# A nanobody on the helical face of an FkbM family methyltransferase

The surface covered by the nanobody was largely helical, with a short stretch of strand alongside, and mixed hydrophobic side chains with polar and charged ones. It belonged to a bacterial FkbM family methyltransferase, possibly a single domain of that protein.

Target sequence: MEVTSIDEFLQGKEVTFIKMDIEGAELEALKGAENTIKRYKPKLAICTYHKPMDIVNIPIYLKSIVPEYNIYLRHYSYGPLDTVCYAVYE

Starting nanobody: QVQLVESVGGLVQPGDSLRLSCAASGPDFSRYSMAWFRQVPGKEREFVSHISRGGSPLYADSVEGRFTISRDSAKRTVYLQMNTLAPEDTAAYYCAAILYERVGGRYSDPEYSWGQGTLVTVSS

Modelled complex:
């Protein structure tokens, strides 16, 4: 199976919103979208609960590539699951 | 590798405030972002707050508005001001220093250094 990244797939096309709920592949997929995110600064909604430290690692990565992102976390259930990292550029 | 020592926690009443500190030893405190986690026995460590190298805070939604994270580069210390404490805030609180650098154009995995933890008990 051939693997491709968002940057390779879109080849510079504009995107305004990205949502990721991909079972622990979120941080790697974000790294594969780095150029698209830096260029277009889309709104992001990224699940952070699939890997133990993604709740910190994903926000750290996003702020490192787009320091202007306003990032916040929202938790949608009882217990530690279903936390989503939102990033918004204004 | 950075060494981290948390302040003594405490036993407090609901509604009280408590300030935790975490002193870092070792070089280049400015290279690290800092975080607080907490853990109730038998459960996984839960994220509480993070502060970037530049001082930008991030909070878990369960503590946002009640807790404040800050850092003091001169004292090489990170703080957690905890206001309006409730019994559900009872936990061992851990300080973490996080090194997350780009190597060869790519970010490596973050390196975490942990303190030994300090107990905060909010009576019911």
């Amino acid at each position: 199976m051939e693997v491709t990244s968002i940057d390779e797939f879109l080849q510079g096309k504009e995107v305004t919103f990205i949502k990721m709920d991909i079972e622990g592949a979120e941080l790697e997929a974000l790294k594969g979208a780095e150029n698209t995110i830096k260029r277009y600064k889309p709104k992001l909604a990224i699940c952070t609960y699939h890997k133990p430290m993604d709740i910190v690692n994903i926000p750290i990565y996003l702020k490192s590539i787009v320091p202007e992102y306003n990032i916040y976390l929202r938790h949608y259930s009882y217990g530690p699951l279903d936390t989503v990292c939102y990033a918004v550029y204004e | 590798q950075v060494q981290l020592v948390e302040s003594v926690g405490g036993l407090v009443q609901p509604g009280d405030s408590l300030r935790l500190s975490c002193a870092a030893s070792g070089p280049d405190f400015s290279r690290y972002s800092m975080a607080w986690f907490r853990q109730v026995p038998g459960k996984e460590r839960e994220f509480v707050s993070h502060i970037s190298r530049g001082g930008s805070p991030l909070y878990a939604d369960s503590v946002e508005g009640r807790f404040t994270i800050s850092r003091d580069s001169a004292k090489r210390t990170v703080y957690l001001q905890m206001n309006t404490l409730a019994p559900e805030d009872t936990a061992a609180y851990y300080c973490a220093a996080i090194l997350y650098e780009r190597v060869g154009g790519r970010y490596s995995d973050p390196e975490y250094s942990w303190g030994q933890g300090t107990l905060v008990t909010v009576s019911s």

Every structure and binding verdict here came from computation rather than experiment. Numbering runs sequentially along each chain, without an antibody scheme. Edited residues are always the binder's, and each mutant was compared with the parent sequence, the best design at that point.

## The hydrophobic patch around target Ile60 and Tyr61

The first mutant had valine in place of His50 in CDR2, which touched target Ile60, and phenylalanine in place of Tyr107 in CDR3, which lay against target Tyr61 and Ser64 and hydrogen-bonded to the latter. With both installed, the binder was predicted to be superior, and the pair was kept. Val50 met target Val56, while Phe107 gave up the hydrogen bond but added target Ile65. Both edits made the contact less polar, though neither could be credited alone.

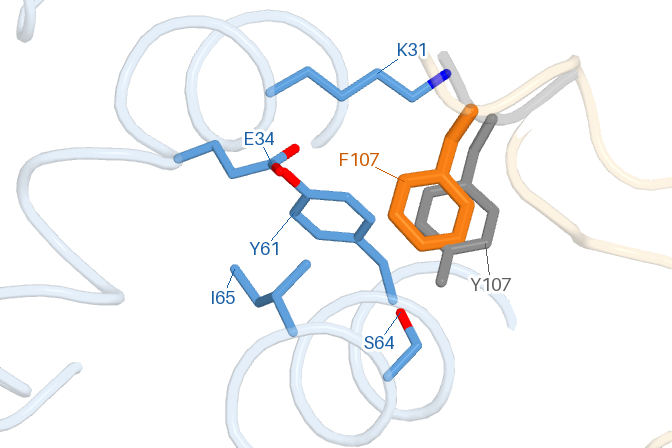
Phenylalanine in place of Tyr107 near target Tyr61, Ser64 and Ile65, with the old side chain gray, the new one orange and target residues blue. Dashes in these pictures mark polar contacts in a single prediction; the text counts only contacts that most of the models share.

Next came phenylalanine in place of Tyr100, a CDR3 residue resting on target Ile60 and Tyr61. This edit was predicted to improve binding, and it joined the parent sequence. The ring kept those partners and also reached target Leu27, Lys31 and Asn57. Removing the hydroxyl seemingly let it settle further into a mostly nonpolar site.

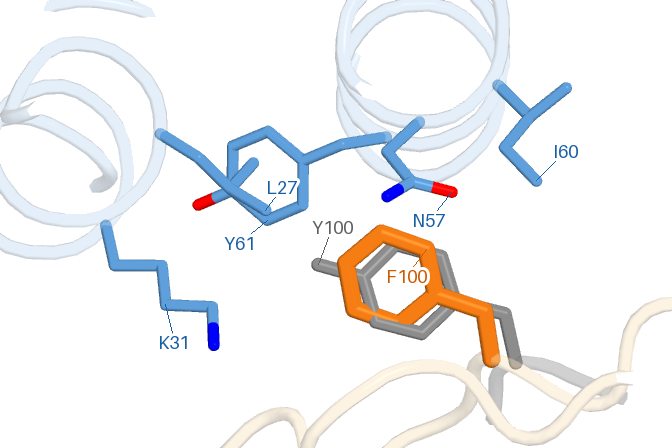
Phenylalanine in place of Tyr100 among target Leu27, Lys31, Asn57, Ile60 and Tyr61.

## CDR3 and the strand edge

One mutant combined glycine in place of Ser108, which grazed target Lys31, with lysine in place of Pro110, which sat on target Asn57. Were these adopted, the target was expected to be held far more weakly. Gly108 made a backbone hydrogen bond to Lys31 and Lys110 still met Asn57, but binder Phe100 lost target Leu27. Exchanging a rigid proline and adding a glycine may have loosened the loop.

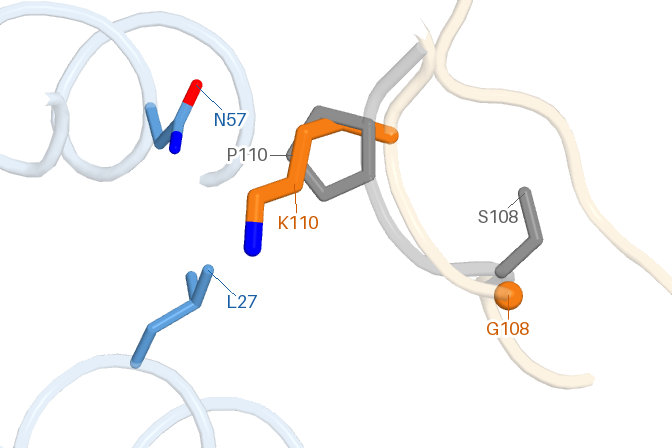
Lysine in place of Pro110 and glycine in place of Ser108, with target Leu27 and Asn57.

Asparagine in place of Leu58 was paired with leucine in place of Tyr112. In CDR2, Leu58 had covered target Pro59 and the strand residues Ile71, Tyr72 and Leu73; Tyr112 had touched target Met53 and hydrogen-bonded to Asn57. The mutant looked like a far worse binder in the model. It could not be placed reliably on the target, so its contacts were unknown, but losing either the hydrophobic cover or the hydrogen bond could have been costly.

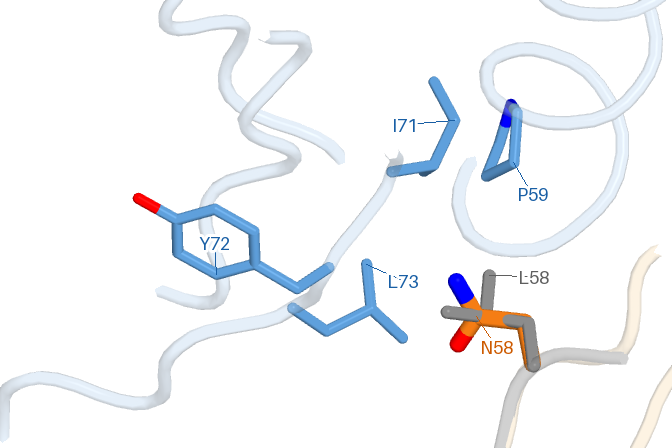
Asparagine in place of Leu58, overlaid on the parent's pose beside target Pro59, Ile71, Tyr72 and Leu73.

Leucine in place of Ser108 altered a residue that only brushed target Lys31. The edit was predicted to leave the binder about as potent, and was not kept. Leucine made equally little contact, suggesting that this side chain pointed away from the interface.

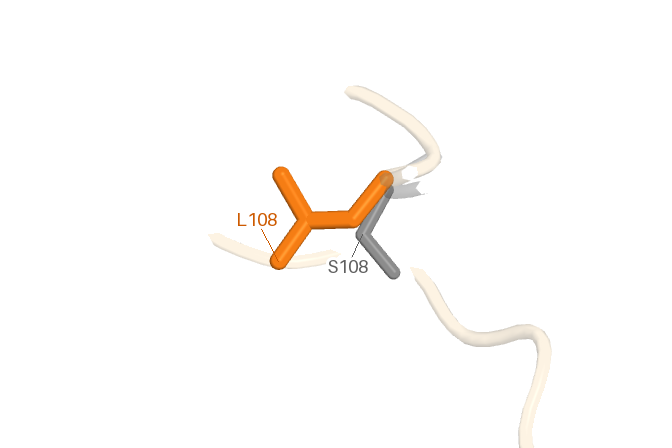
Leucine in place of Ser108, with no target residue near enough to draw.

## Around target Leu27, Pro59 and Tyr61

Glutamine in place of Phe100, the ring lying between target Leu27, Ile60 and Tyr61, came with phenylalanine in place of the peripheral Ser108. Given these edits, the model expected diminished binding. Gln100 retained only Tyr61, and Phe108 hardly reached target Lys31. Since position 108 had tolerated leucine, the lost ring at 100 was the likelier cause.

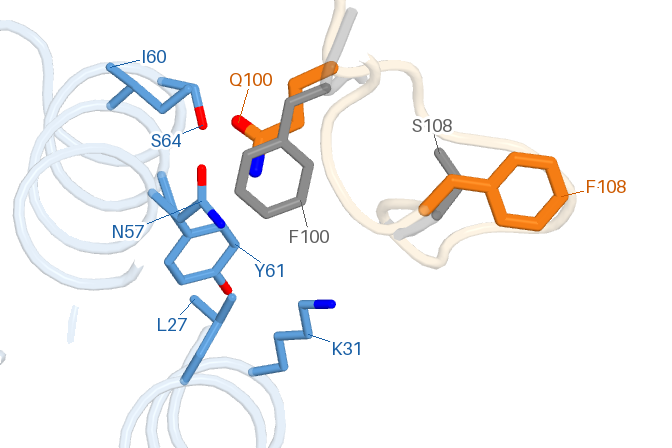
Glutamine in place of Phe100 and phenylalanine in place of Ser108, with target Leu27, Ile60 and Tyr61.

Another mutant put tryptophan in place of Phe100, at that same site, and leucine in place of Phe107, which spanned target Tyr61, Ser64 and Ile65. So equipped, the binder was predicted to be inferior. Trp100 kept most of the old partners but not target Lys31, and Leu107 touched only Tyr61. The indole may have fitted less well, although the two effects were not separated.

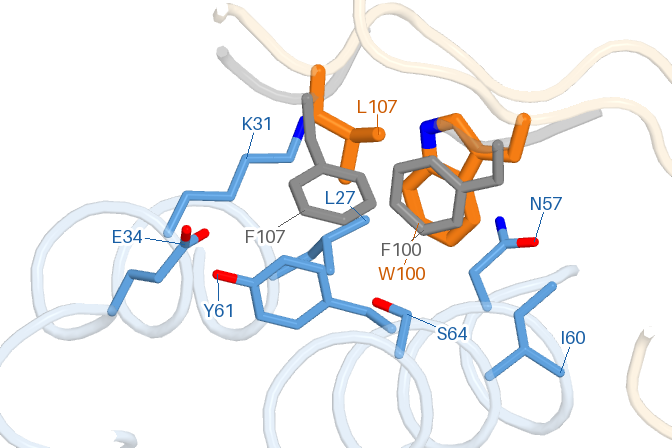
Tryptophan in place of Phe100 and leucine in place of Phe107, near target Leu27, Ile60, Tyr61 and Ser64.

Tryptophan in place of Leu58, over target Pro59 and the strand, accompanied tryptophan in place of Asp109, which sat near the like charge of target Glu28. Together they were predicted to impair binding. Trp58 gained target Lys63 but left Tyr72 and Leu73, Trp109 met target Leu27, and binder Phe100 lost target Asn57. The added bulk may have disturbed the packing more than the relief of repulsion helped.

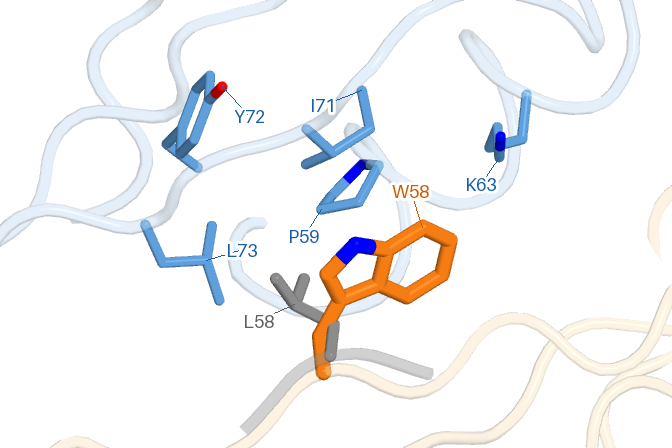
Tryptophan in place of Leu58 beside target Pro59, Lys63, Ile71, Tyr72 and Leu73.

Arginine in place of Phe100, against target Ile60 and its neighbours, was tried with leucine in place of Pro110, on target Asn57. The predicted hold on the target was much weaker, and no dependable pose emerged. A charge in a nonpolar site and a less constrained loop were both plausible causes.

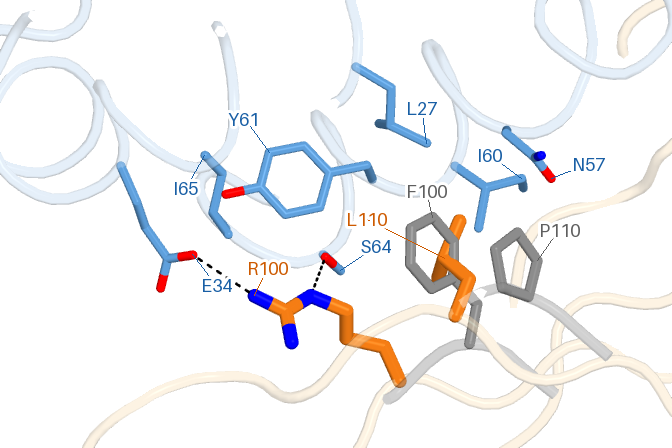
Arginine in place of Phe100 and leucine in place of Pro110, with target Leu27, Asn57, Ile60 and Tyr61.

Phenylalanine in place of Leu58, at the target's strand, was joined by proline in place of Phe107, at target Tyr61, Ser64 and Ile65. This mutant looked neither better nor worse than the parent sequence in the model, and was set aside. Phe58 touched target Pro59, Lys63 and Ile71, while Pro107 touched target Lys31 and Tyr61. Both sites apparently accepted other nonpolar shapes, unless a gain masked a loss.

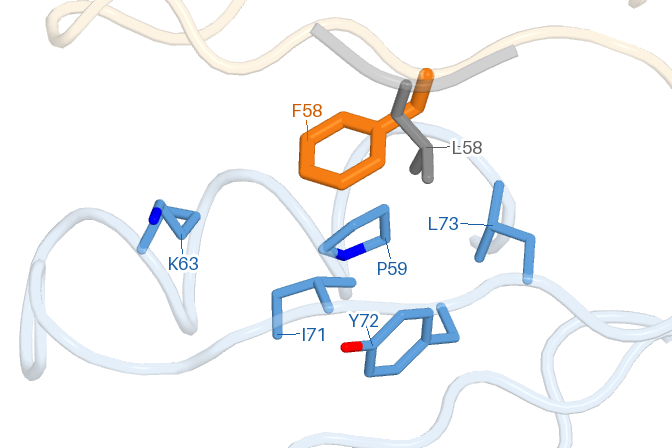
Phenylalanine in place of Leu58 beside target Pro59, Lys63, Ile71, Tyr72 and Leu73.

Valine in place of Phe107 then removed that same ring from target Tyr61, Ser64 and Ile65 as a lone edit. Predicted potency was about equal, so the parent sequence stood. Val107 packed against Tyr61 and target Lys31, and its backbone hydrogen-bonded to the lysine. An aromatic ring therefore seemed unnecessary here.

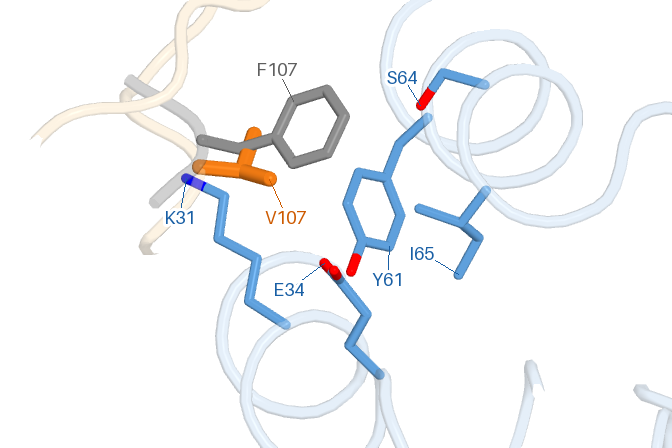
Valine in place of Phe107 near target Lys31, Tyr61, Ser64 and Ile65.

## The loops over target Val56 and Ile60

Glycine in place of Ser33, a CDR1 residue that had come to rest on target Ile60, was combined with leucine in place of Phe107, still against target Tyr61, Ser64 and Ile65. Given this pair, binding was predicted to improve, and both edits were carried forward. Gly33 scarcely touched Ile60 and Leu107 kept only Tyr61, but binder Val50 gained Ile60, Ser52 gained target Lys63, and Asp61 regained target His75. Trimming the serine may have allowed closer seating, though glycine was never tested alone. The result also pointed to tryptophan as the likelier burden in the earlier Leu107 mutant.

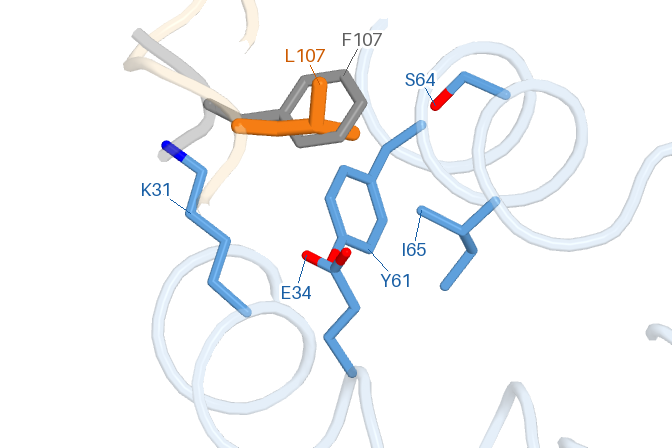
Leucine in place of Phe107 near target Lys31, Tyr61, Ser64 and Ile65.

Phenylalanine in place of Ile98 enlarged a CDR3 residue that now lay on target Val56. The resulting binder was predicted to be greatly inferior. Phe98 added target Ile60, yet binder Ser52 lost target Lys63, Phe100 lost Leu27, and Ser108 lost a backbone hydrogen bond to Lys31. The ring probably crowded the centre and displaced its neighbours.

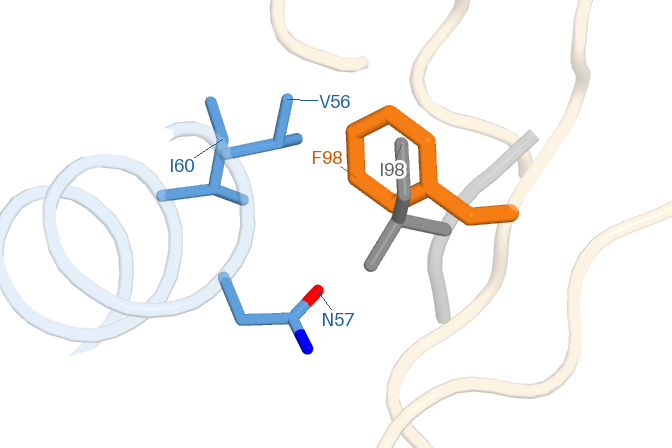
Phenylalanine in place of Ile98 beside target Val56, Asn57 and Ile60.

## The charged rim and the adjoining patch

Arginine in place of Gly105 changed a CDR3 position that skimmed target Glu34. It made little difference to predicted binding and was dropped. The arginine stayed at the margin and formed no salt bridge, so mere proximity to an acid seemed insufficient.

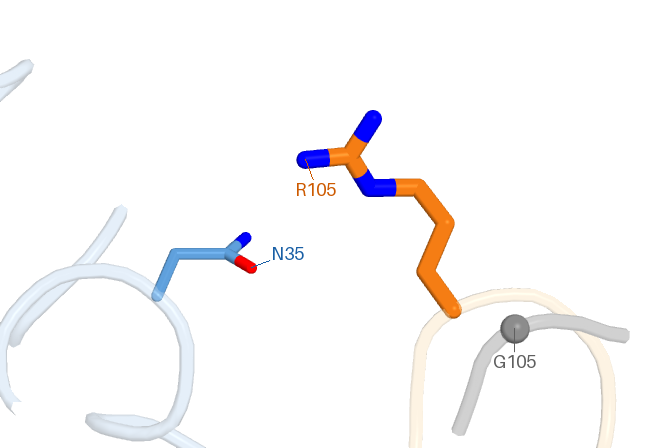
Arginine in place of Gly105 near target Asn35.

Histidine in place of Val50, on target Val56 and Ile60, was paired with proline in place of Leu107, on target Tyr61. With these adopted, the modelled grip was far weaker. His50 kept only Ile60, binder Ile98 also left Val56, and Pro107 touched target Lys31 and Tyr61. Proline had been tolerated in another background, which cast suspicion on the larger, more polar histidine.

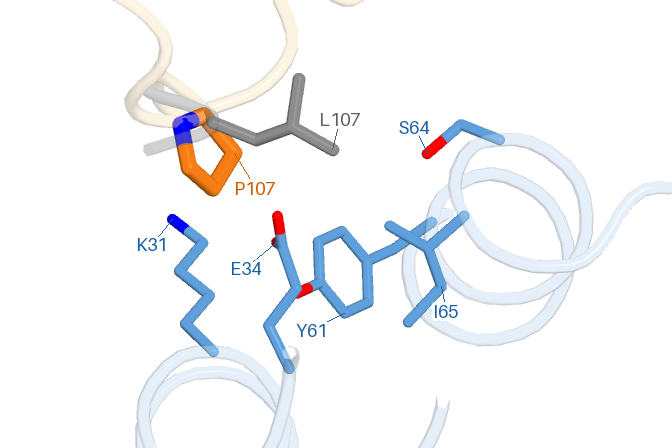
Proline in place of Leu107 near target Lys31, Tyr61, Ser64 and Ile65.

Tyrosine in place of Arg106 came with tryptophan in place of Asp109. By now Arg106 formed a salt bridge with target Asp7, and Asp109 formed one with target Lys31 while remaining near Glu28. The mutant looked like a worse binder in the prediction. Tyr106 touched target Glu34 and hydrogen-bonded to Asn35, and Trp109 lay across target Leu27, Glu28 and Lys31. These contacts apparently did not repay the lost charge pairs.

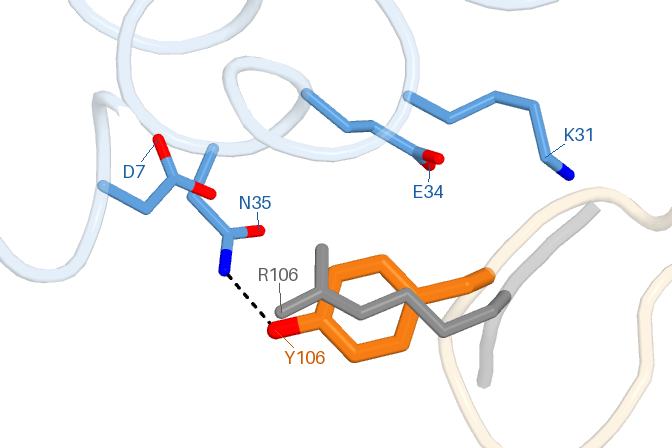
Tyrosine in place of Arg106 near target Asp7, Lys31, Glu34 and Asn35.

## What the target favored

The best design carried Gly33, Val50, Phe100 and Leu107. It had a confidently modelled interface and was predicted to bind far better than the starting nanobody.

Final nanobody: QVQLVESVGGLVQPGDSLRLSCAASGPDFSRYGMAWFRQVPGKEREFVSVISRGGSPLYADSVEGRFTISRDSAKRTVYLQMNTLAPEDTAAYYCAAILFERVGGRLSDPEYSWGQGTLVTVSS

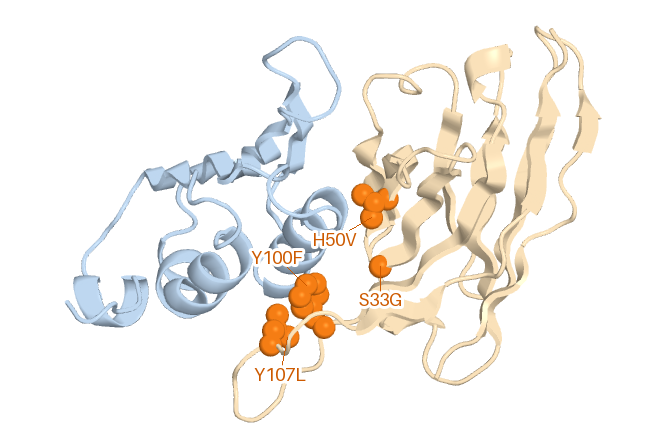
The final complex, with the target pale blue, the binder pale orange and side chains differing from the start as orange spheres.

The predictions favored compact hydrophobic side chains over target Val56 and Ile60, namely binder Val50 and Ile98, with glycine nearby at 33. Phenylalanine was the preferred residue at 100, between target Leu27, Ile60 and Tyr61. Position 107 accepted several nonpolar residues against Tyr61, and leucine or phenylalanine served at 58, over target Pro59 and Ile71. Framework Phe37, Phe47 and Trp114, never edited, covered target Met53, Ile55, Val56 and Leu73.

At the rim, the favored design paired binder Arg102 with target Glu34, Arg106 with Asp7, and Asp109 with Lys31, and kept Pro110 and Tyr112 against target Asn57. Larger side chains at 105 and 108 brought no predicted gain. The clearest thing to avoid was an aromatic ring at 98. On the less certain evidence of paired edits, the predictions also disfavored polar or charged residues at 50, 58 and 100, tryptophan at 58, 100 or 109, and the loss of Pro110, Tyr112 or the rim's salt bridges.